Researcher: The target is the flagellar secretion chaperone FliS from Oceanospirillum.

Target sequence: MRKALQQYQSVNLESDIESASPYRITQMLLEGCLRFMKQARFAIEKKDFEKKSHFISKSEAIVATLAASLDRDISPELSDNLARLYDFAIDRMISASLNMDIAALDEAIEIMTEIKTGWDAIPSDEIAKASAIRASKNV

Starting nanobody, numbered sequentially along the chain: QVQLQESGGGLVQAGGSLRLSCAASGSNAIIFRMGWYRQAPGKQRELVAVIKVLSKDYADSVKGRFTISRDNAKNTVYLQMDSLRPEDTAVYYCNARVAKGGIEDYWGQGTQVTVSS

A model of the two together, with the target as the first chain:
Amino acid sequence: MRKALQQYQSVNLESDIESASPYRITQMLLEGCLRFMKQARFAIEKKDFEKKSHFISKSEAIVATLAASLDRDISPELSDNLARLYDFAIDRMISASLNMDIAALDEAIEIMTEIKTGWDAIPSDEIAKASAIRASKNV
Amino acid sequence: QVQLQESGGGLVQAGGSLRLSCAASGSNAIIFRMGWYRQAPGKQRELVAVIKVLSKDYADSVKGRFTISRDNAKNTVYLQMDSLRPEDTAVYYCNARVAKGGIEDYWGQGTQVTVSS
């Protein structure tokens, strides 16, 4: 039984990773970022400096990953706007951490929420169209 | 620092159309939400339509009749209002939500839209 459960779990995990779309990967990054920022917000309220630094550091790493993943060739204007918003969110998170400033953190949370809400609202047929175009261009 | 100038309001018969424009000028700030609110006499200001980073939203009362669009080259947002009804009568305000040093809202002066029966 244990051997069968581990075999099944390994197959599911590997298959899930291999089938994750760029849309879903970005969605998971946005979800994780917001979860860490909200945990950091709670840590600031409780004056827990160690947890605050931990969760803000995790959030910043995700935003840096999102910024590095932007494809400037597909939509230069959208990519530039997103990059500038990611830089703003990072700046507000740094200020929040330095000053225990919930208002600054809430500004970063607002920006990331706007991006996530828009990402989640992309219609499934548009996601399928993008996947089909990408497959025809690059294999 | 951001200045918003609305235009295109006026008087129109029910069933008619108007197109509102809002031109943004000023500092090189990030406008991440831009759109239209309206306020009828004796009522609170309400959302009509907004363009966000990756999406658009409409109030339920205007869906299918109003269309928001943006001309990035002119830094201008448009509200195409079709099938107008007397209950659409209001002052329409342009709003921009801007990221620069912090988050701030900017408002236009408003443009009157009057829909007669």

Modeller: All structures and binding outcomes here are computed predictions, and none has been measured.

Researcher: The first design changes the binder's arginine 33 to leucine. This CDR1 arginine forms a salt bridge with the target's Glu114. Is the variant a stronger or weaker binder?

Modeller: Much weaker, by prediction. Leu33 makes no steady target contact. The binder's Lys52 takes up a salt bridge with Glu114, but its Phe32, Val53 and Gly101 each lose a contact. Removing a positive charge beside this acidic patch probably unsettles the wider interface. The starting sequence remains the working design.

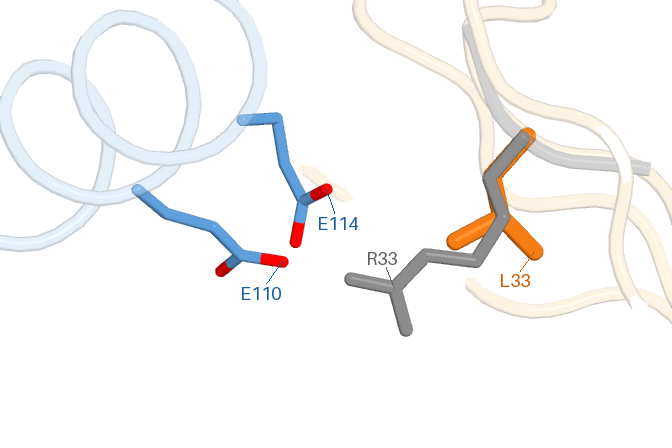
Arginine 33 to leucine near the target's Glu110 and Glu114, with the old side chain gray, the new one orange and target residues blue. Dashes in these pictures mark polar contacts in a single prediction; the text counts only contacts that most of the models share.

Researcher: In CDR2, Lys52 only grazes the target's Glu114 and Thr117. How does lysine 52 to histidine affect recognition?

Modeller: Predicted recognition is essentially the same. His52 rests against Glu114 and hydrogen-bonds to it, and the binder's Arg33 gains a salt bridge with the target's Glu110. Its Val53, however, loses contact with the target's Leu85. The gains and the loss may cancel, and Lys52 stays.

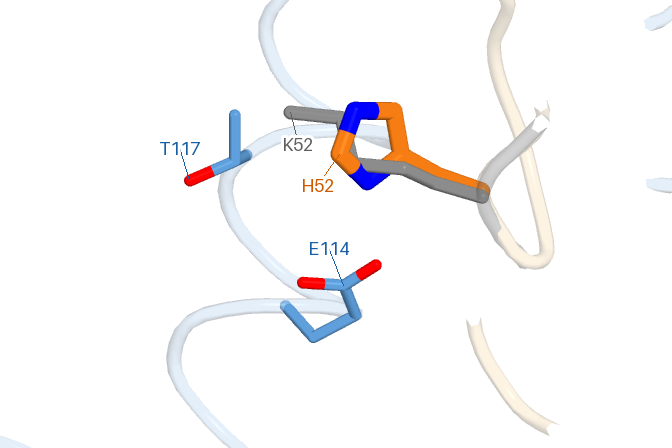
Lysine 52 to histidine, with the target's Glu114 and Thr117.

Researcher: Also in CDR2, Leu54 sits against the target's Leu78, Gly118 and Trp119. Does leucine 54 to valine make the binder stickier?

Modeller: No, it is predicted to be far less sticky. Val54 keeps only Gly118, and the backbone hydrogen bond from the binder's Gly101 to the target's Arg92 disappears. Valine is hydrophobic too, but seems too short to reach Leu78 and Trp119. Leucine stays.

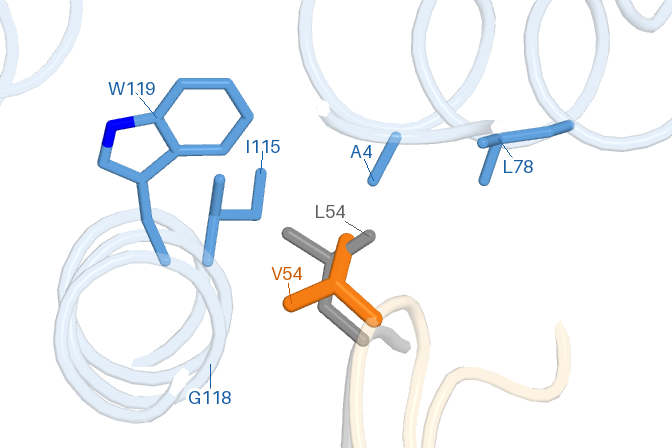
Leucine 54 to valine, with target residues including Leu78, Gly118 and Trp119.

Researcher: Ile30 in CDR1 lies against the target's Arg84 and Leu85. Is isoleucine 30 to leucine likely to add stickiness?

Modeller: No, the computed binding is about unchanged. Leu30 touches the same residues, suggesting that this spot accepts either branching pattern in a hydrophobic side chain of this size. The working design keeps isoleucine.

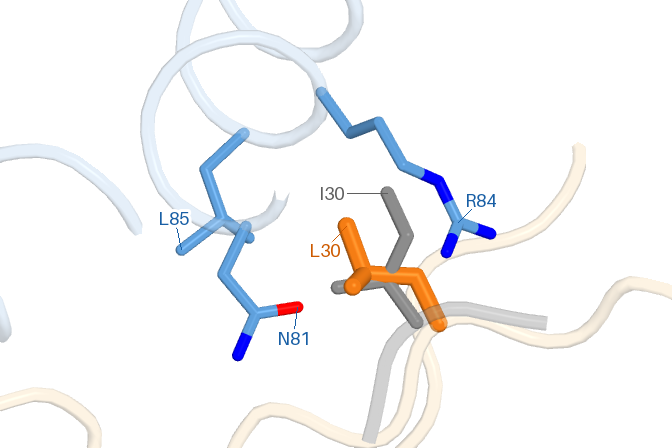
Isoleucine 30 to leucine, with the target's Asn81, Arg84 and Leu85.

Researcher: Gly101 in CDR3 has that backbone hydrogen bond to the target's Arg92. With glycine 101 to glutamine, is binding tighter or looser?

Modeller: Neither; it is expected to bind about as well. Gln101 loses the bond and only brushes the target's Phe88 and Arg92. That bond therefore appears dispensable, and the added side chain finds little to hold. Glycine stays.

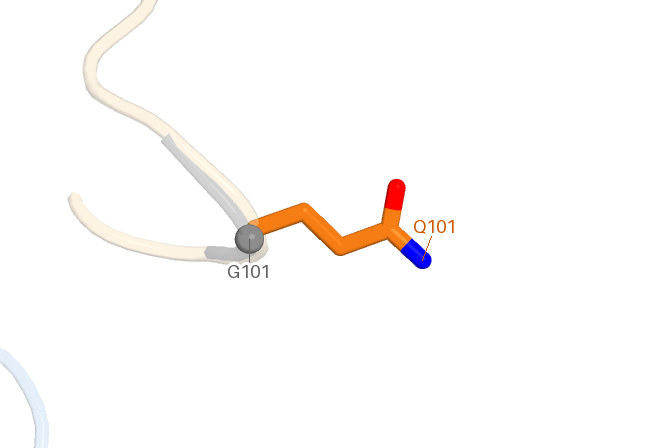
Glycine 101 to glutamine, with no target residue close enough to be drawn.

Researcher: Ala29 in CDR1 makes only faint contact with the target's Arg84. Evaluate alanine 29 to tryptophan: better, worse or equivalent?

Modeller: Equivalent, in the prediction. Trp29 hydrogen-bonds to Arg84 through the backbone, but its large ring gains no steady packing, which may be why the bulk brings no benefit. The change is not kept.

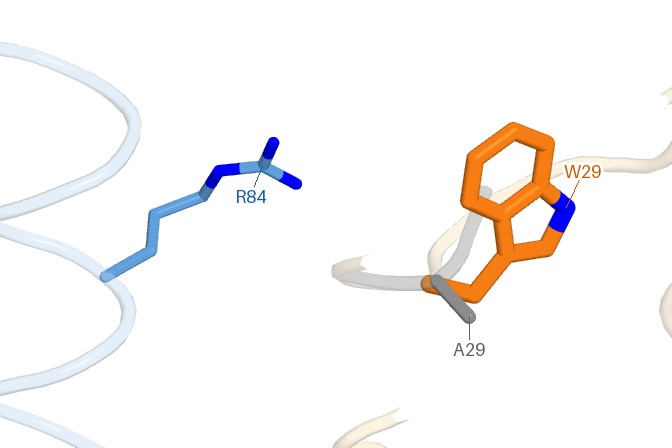
Alanine 29 to tryptophan, with the target's Arg84.

Researcher: Back to the binder's Leu54, against the target's Leu78, Gly118 and Trp119. Does leucine 54 to tyrosine give a stronger or weaker binder?

Modeller: A much weaker one is predicted. Tyr54 keeps those contacts and adds the target's Leu82, but the binder's Val53 comes off Leu85 and its Gly101 loses the bond to Arg92. Taken with valine, this suggests a site fitted to leucine, where a shorter chain falls short and a ring disturbs nearby packing. Leucine stays.

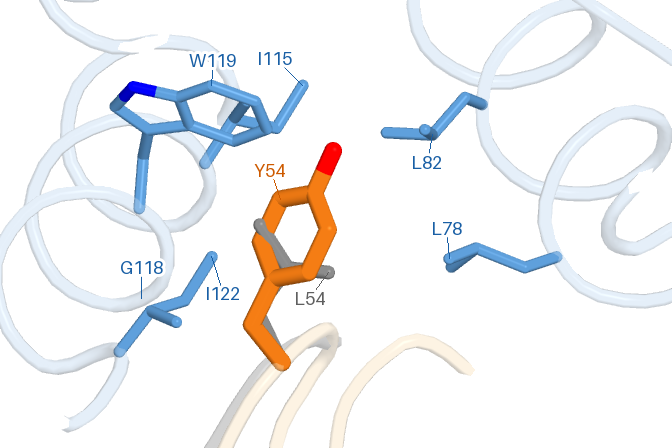
Leucine 54 to tyrosine, with target residues including Leu78, Leu82, Gly118 and Trp119.

Researcher: Next door in CDR2, Ser55 hardly meets the target's Gly118. What does serine 55 to asparagine do to recognition?

Modeller: Predicted recognition improves. Asn55 settles against Gly118. Glycine has no side chain and leaves the helix surface exposed, so the somewhat longer asparagine plausibly closes a gap that serine leaves open. Asn55 joins the working design.

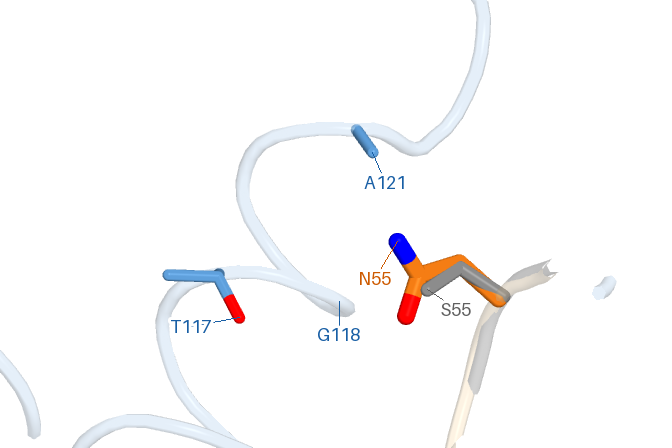
Serine 55 to asparagine, with the target's Thr117, Gly118 and Ala121.

Researcher: Val53 in CDR2 rests on the target's Leu85. Does valine 53 to leucine make this new working design stickier?

Modeller: No, it is modelled as about equally sticky. Leu53 keeps Leu85 and also touches the target's Leu78, Asn81 and Leu82, while the binder's Arg33 gains a salt bridge with Glu110. The contacts don't explain why this brings no gain. Valine stays.

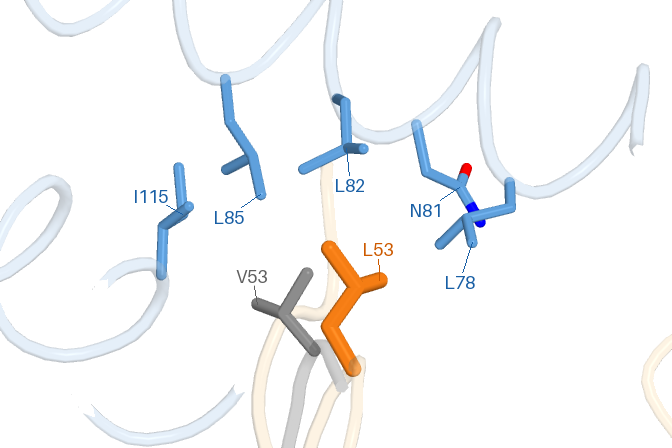
Valine 53 to leucine, with target residues including Leu78, Asn81, Leu82 and Leu85.

Researcher: Return to the binder's Ile30, on the target's Arg84 and Leu85. Is isoleucine 30 to arginine likely to increase stickiness?

Modeller: No, it is predicted to be far less sticky. The model cannot place the binder with confidence, so the new contacts are unknown. A positive charge might be repelled by Arg84 and would suit Leu85 poorly, whereas uncharged leucine is tolerated here. Isoleucine stays.

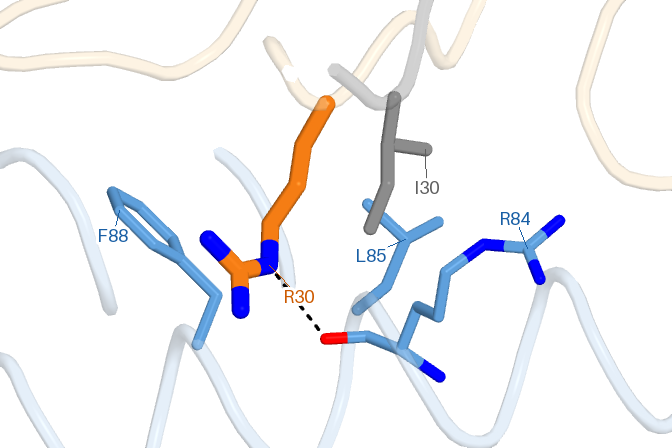
Isoleucine 30 to arginine, with the target's Arg84, Leu85 and Phe88.

Researcher: Phe32 in CDR1 contacts the target's Leu85, Ile111 and Glu114. Does phenylalanine 32 to leucine tighten or loosen binding?

Modeller: It is expected to loosen it. Leu32 keeps Ile111 and Glu114 but no longer reaches Leu85, and the binder's Gly101 loses its bond to Arg92. The larger ring probably spans the space between these target helices more fully. Phenylalanine stays.

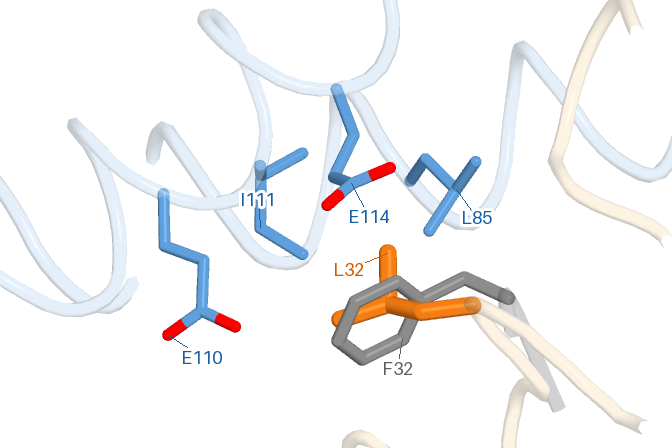
Phenylalanine 32 to leucine, with the target's Leu85, Glu110, Ile111 and Glu114.

Researcher: Gly102 in CDR3 just skims the target's Phe88 and Glu107. Is glycine 102 to histidine better, worse or equivalent?

Modeller: Better, by prediction. His102 lies against Glu107 and hydrogen-bonds to it. Histidine can donate a hydrogen bond to a carboxylate, so it likely makes use of a partner that glycine leaves almost untouched. The working design now carries His102 and Asn55.

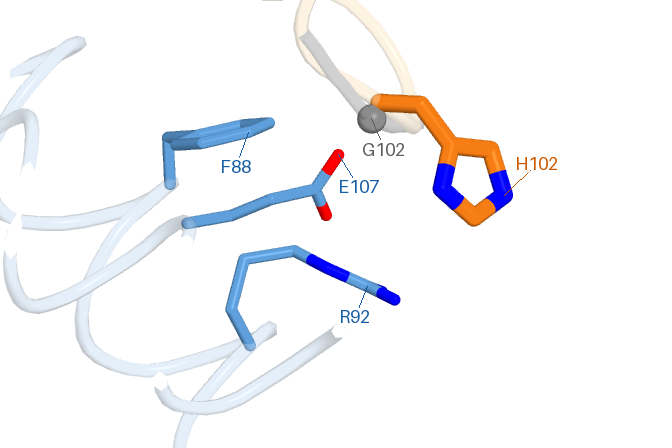
Glycine 102 to histidine, with the target's Phe88, Arg92 and Glu107.

Researcher: Consider the binder's Phe32 again, on the target's Leu85, Ile111 and Glu114. Is the phenylalanine 32 to histidine variant stronger or weaker?

Modeller: Far weaker, as computed. His32 still touches Leu85 and Ile111 and forms a hydrogen bond with Glu114, but the binder's His102 loses its bond to Glu107. A polar ring probably suits these hydrophobic neighbours poorly. With the leucine result, this suggests that both size and hydrophobicity matter. Phenylalanine stays.

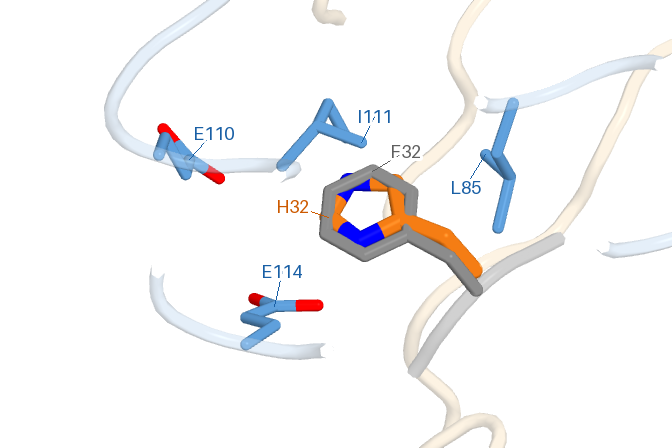
Phenylalanine 32 to histidine, with the target's Leu85, Glu110, Ile111 and Glu114.

Researcher: Ile103 in CDR3 nestles against the target's Phe88, Glu107, Glu110 and Ile111, with a backbone hydrogen bond to Glu107. How does isoleucine 103 to phenylalanine affect recognition?

Modeller: Predicted recognition suffers. Phe103 retains all those contacts, while the binder's Phe32 gains contact with Glu110 and its Val53 gains packing and a backbone hydrogen bond with Glu114. But Asn55 leaves Gly118, and His102 loses its bond to Glu107. The bulkier ring may shift the binder enough to undo what those earlier changes provide. Isoleucine stays.

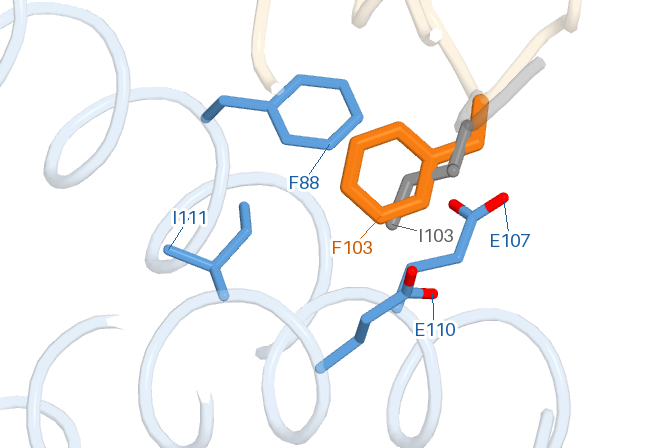
Isoleucine 103 to phenylalanine, with the target's Phe88, Glu107, Glu110 and Ile111.

Researcher: With Asn55 and His102 in place, the binder's Leu54 touches the target's Leu78, Ile115, Gly118 and Trp119. Does leucine 54 to valine make this version stickier?

Modeller: No, it is again predicted to be far less sticky. Val54 holds only Gly118. The improvements elsewhere apparently cannot make up for its shorter reach, so leucine stays.

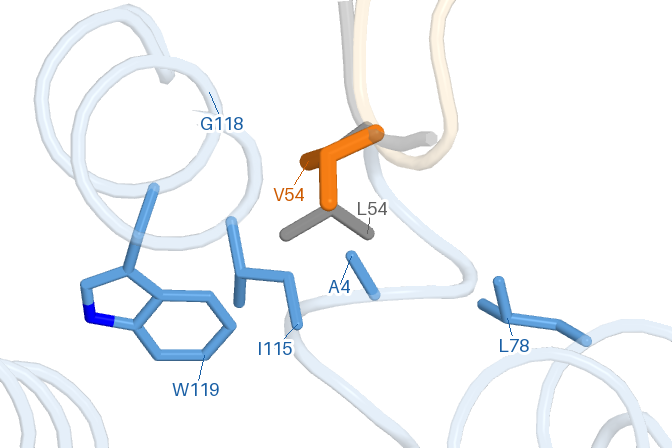
Leucine 54 to valine, with target residues including Leu78, Ile115, Gly118 and Trp119.

Researcher: Which design comes out best overall?

Modeller: The one combining serine 55 to asparagine with glycine 102 to histidine. It is predicted to bind better than the start, and its modelled interface is confident.

Final sequence: QVQLQESGGGLVQAGGSLRLSCAASGSNAIIFRMGWYRQAPGKQRELVAVIKVLNKDYADSVKGRFTISRDNAKNTVYLQMDSLRPEDTAVYYCNARVAKGHIEDYWGQGTQVTVSS

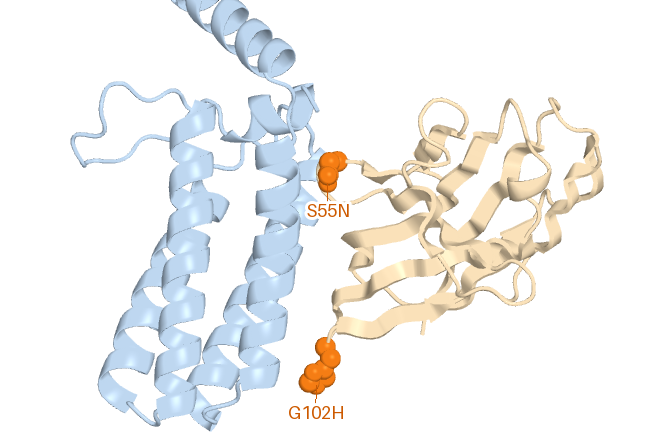
The whole final complex, with the target pale blue, the binder pale orange and the side chains that differ from the start as orange spheres.

Researcher: What does this target want from a binder?

Modeller: The predictions favor closely fitted hydrophobic side chains on its helices. That means binder Leu54 against target Leu78, Ile115, Gly118 and Trp119; binder Phe32 between Leu85 and Ile111; and binder Ile103 against Phe88 and Ile111. Binder positions 30 and 53, both on Leu85, suit branched hydrophobic residues and also accept leucine.

Around that core, they favor positive or hydrogen-bonding partners for the target's glutamates: binder Arg97 for Glu110, His102 for Glu107 and the framework's Asn72 for Glu77. Arg33 is worth keeping, although its starting salt bridge with Glu114 is not a steady contact in the final model. The gains come where a small residue with little contact grows to meet the surface, as with Asn55 and His102, though added bulk at 29 and 101 brings nothing.

The predictions argue against leucine at 33, arginine at 30, a smaller or polar residue at 32, valine or tyrosine at 54, and phenylalanine at 103. Extra contacts alone are a poor guide, especially when they cost contacts elsewhere.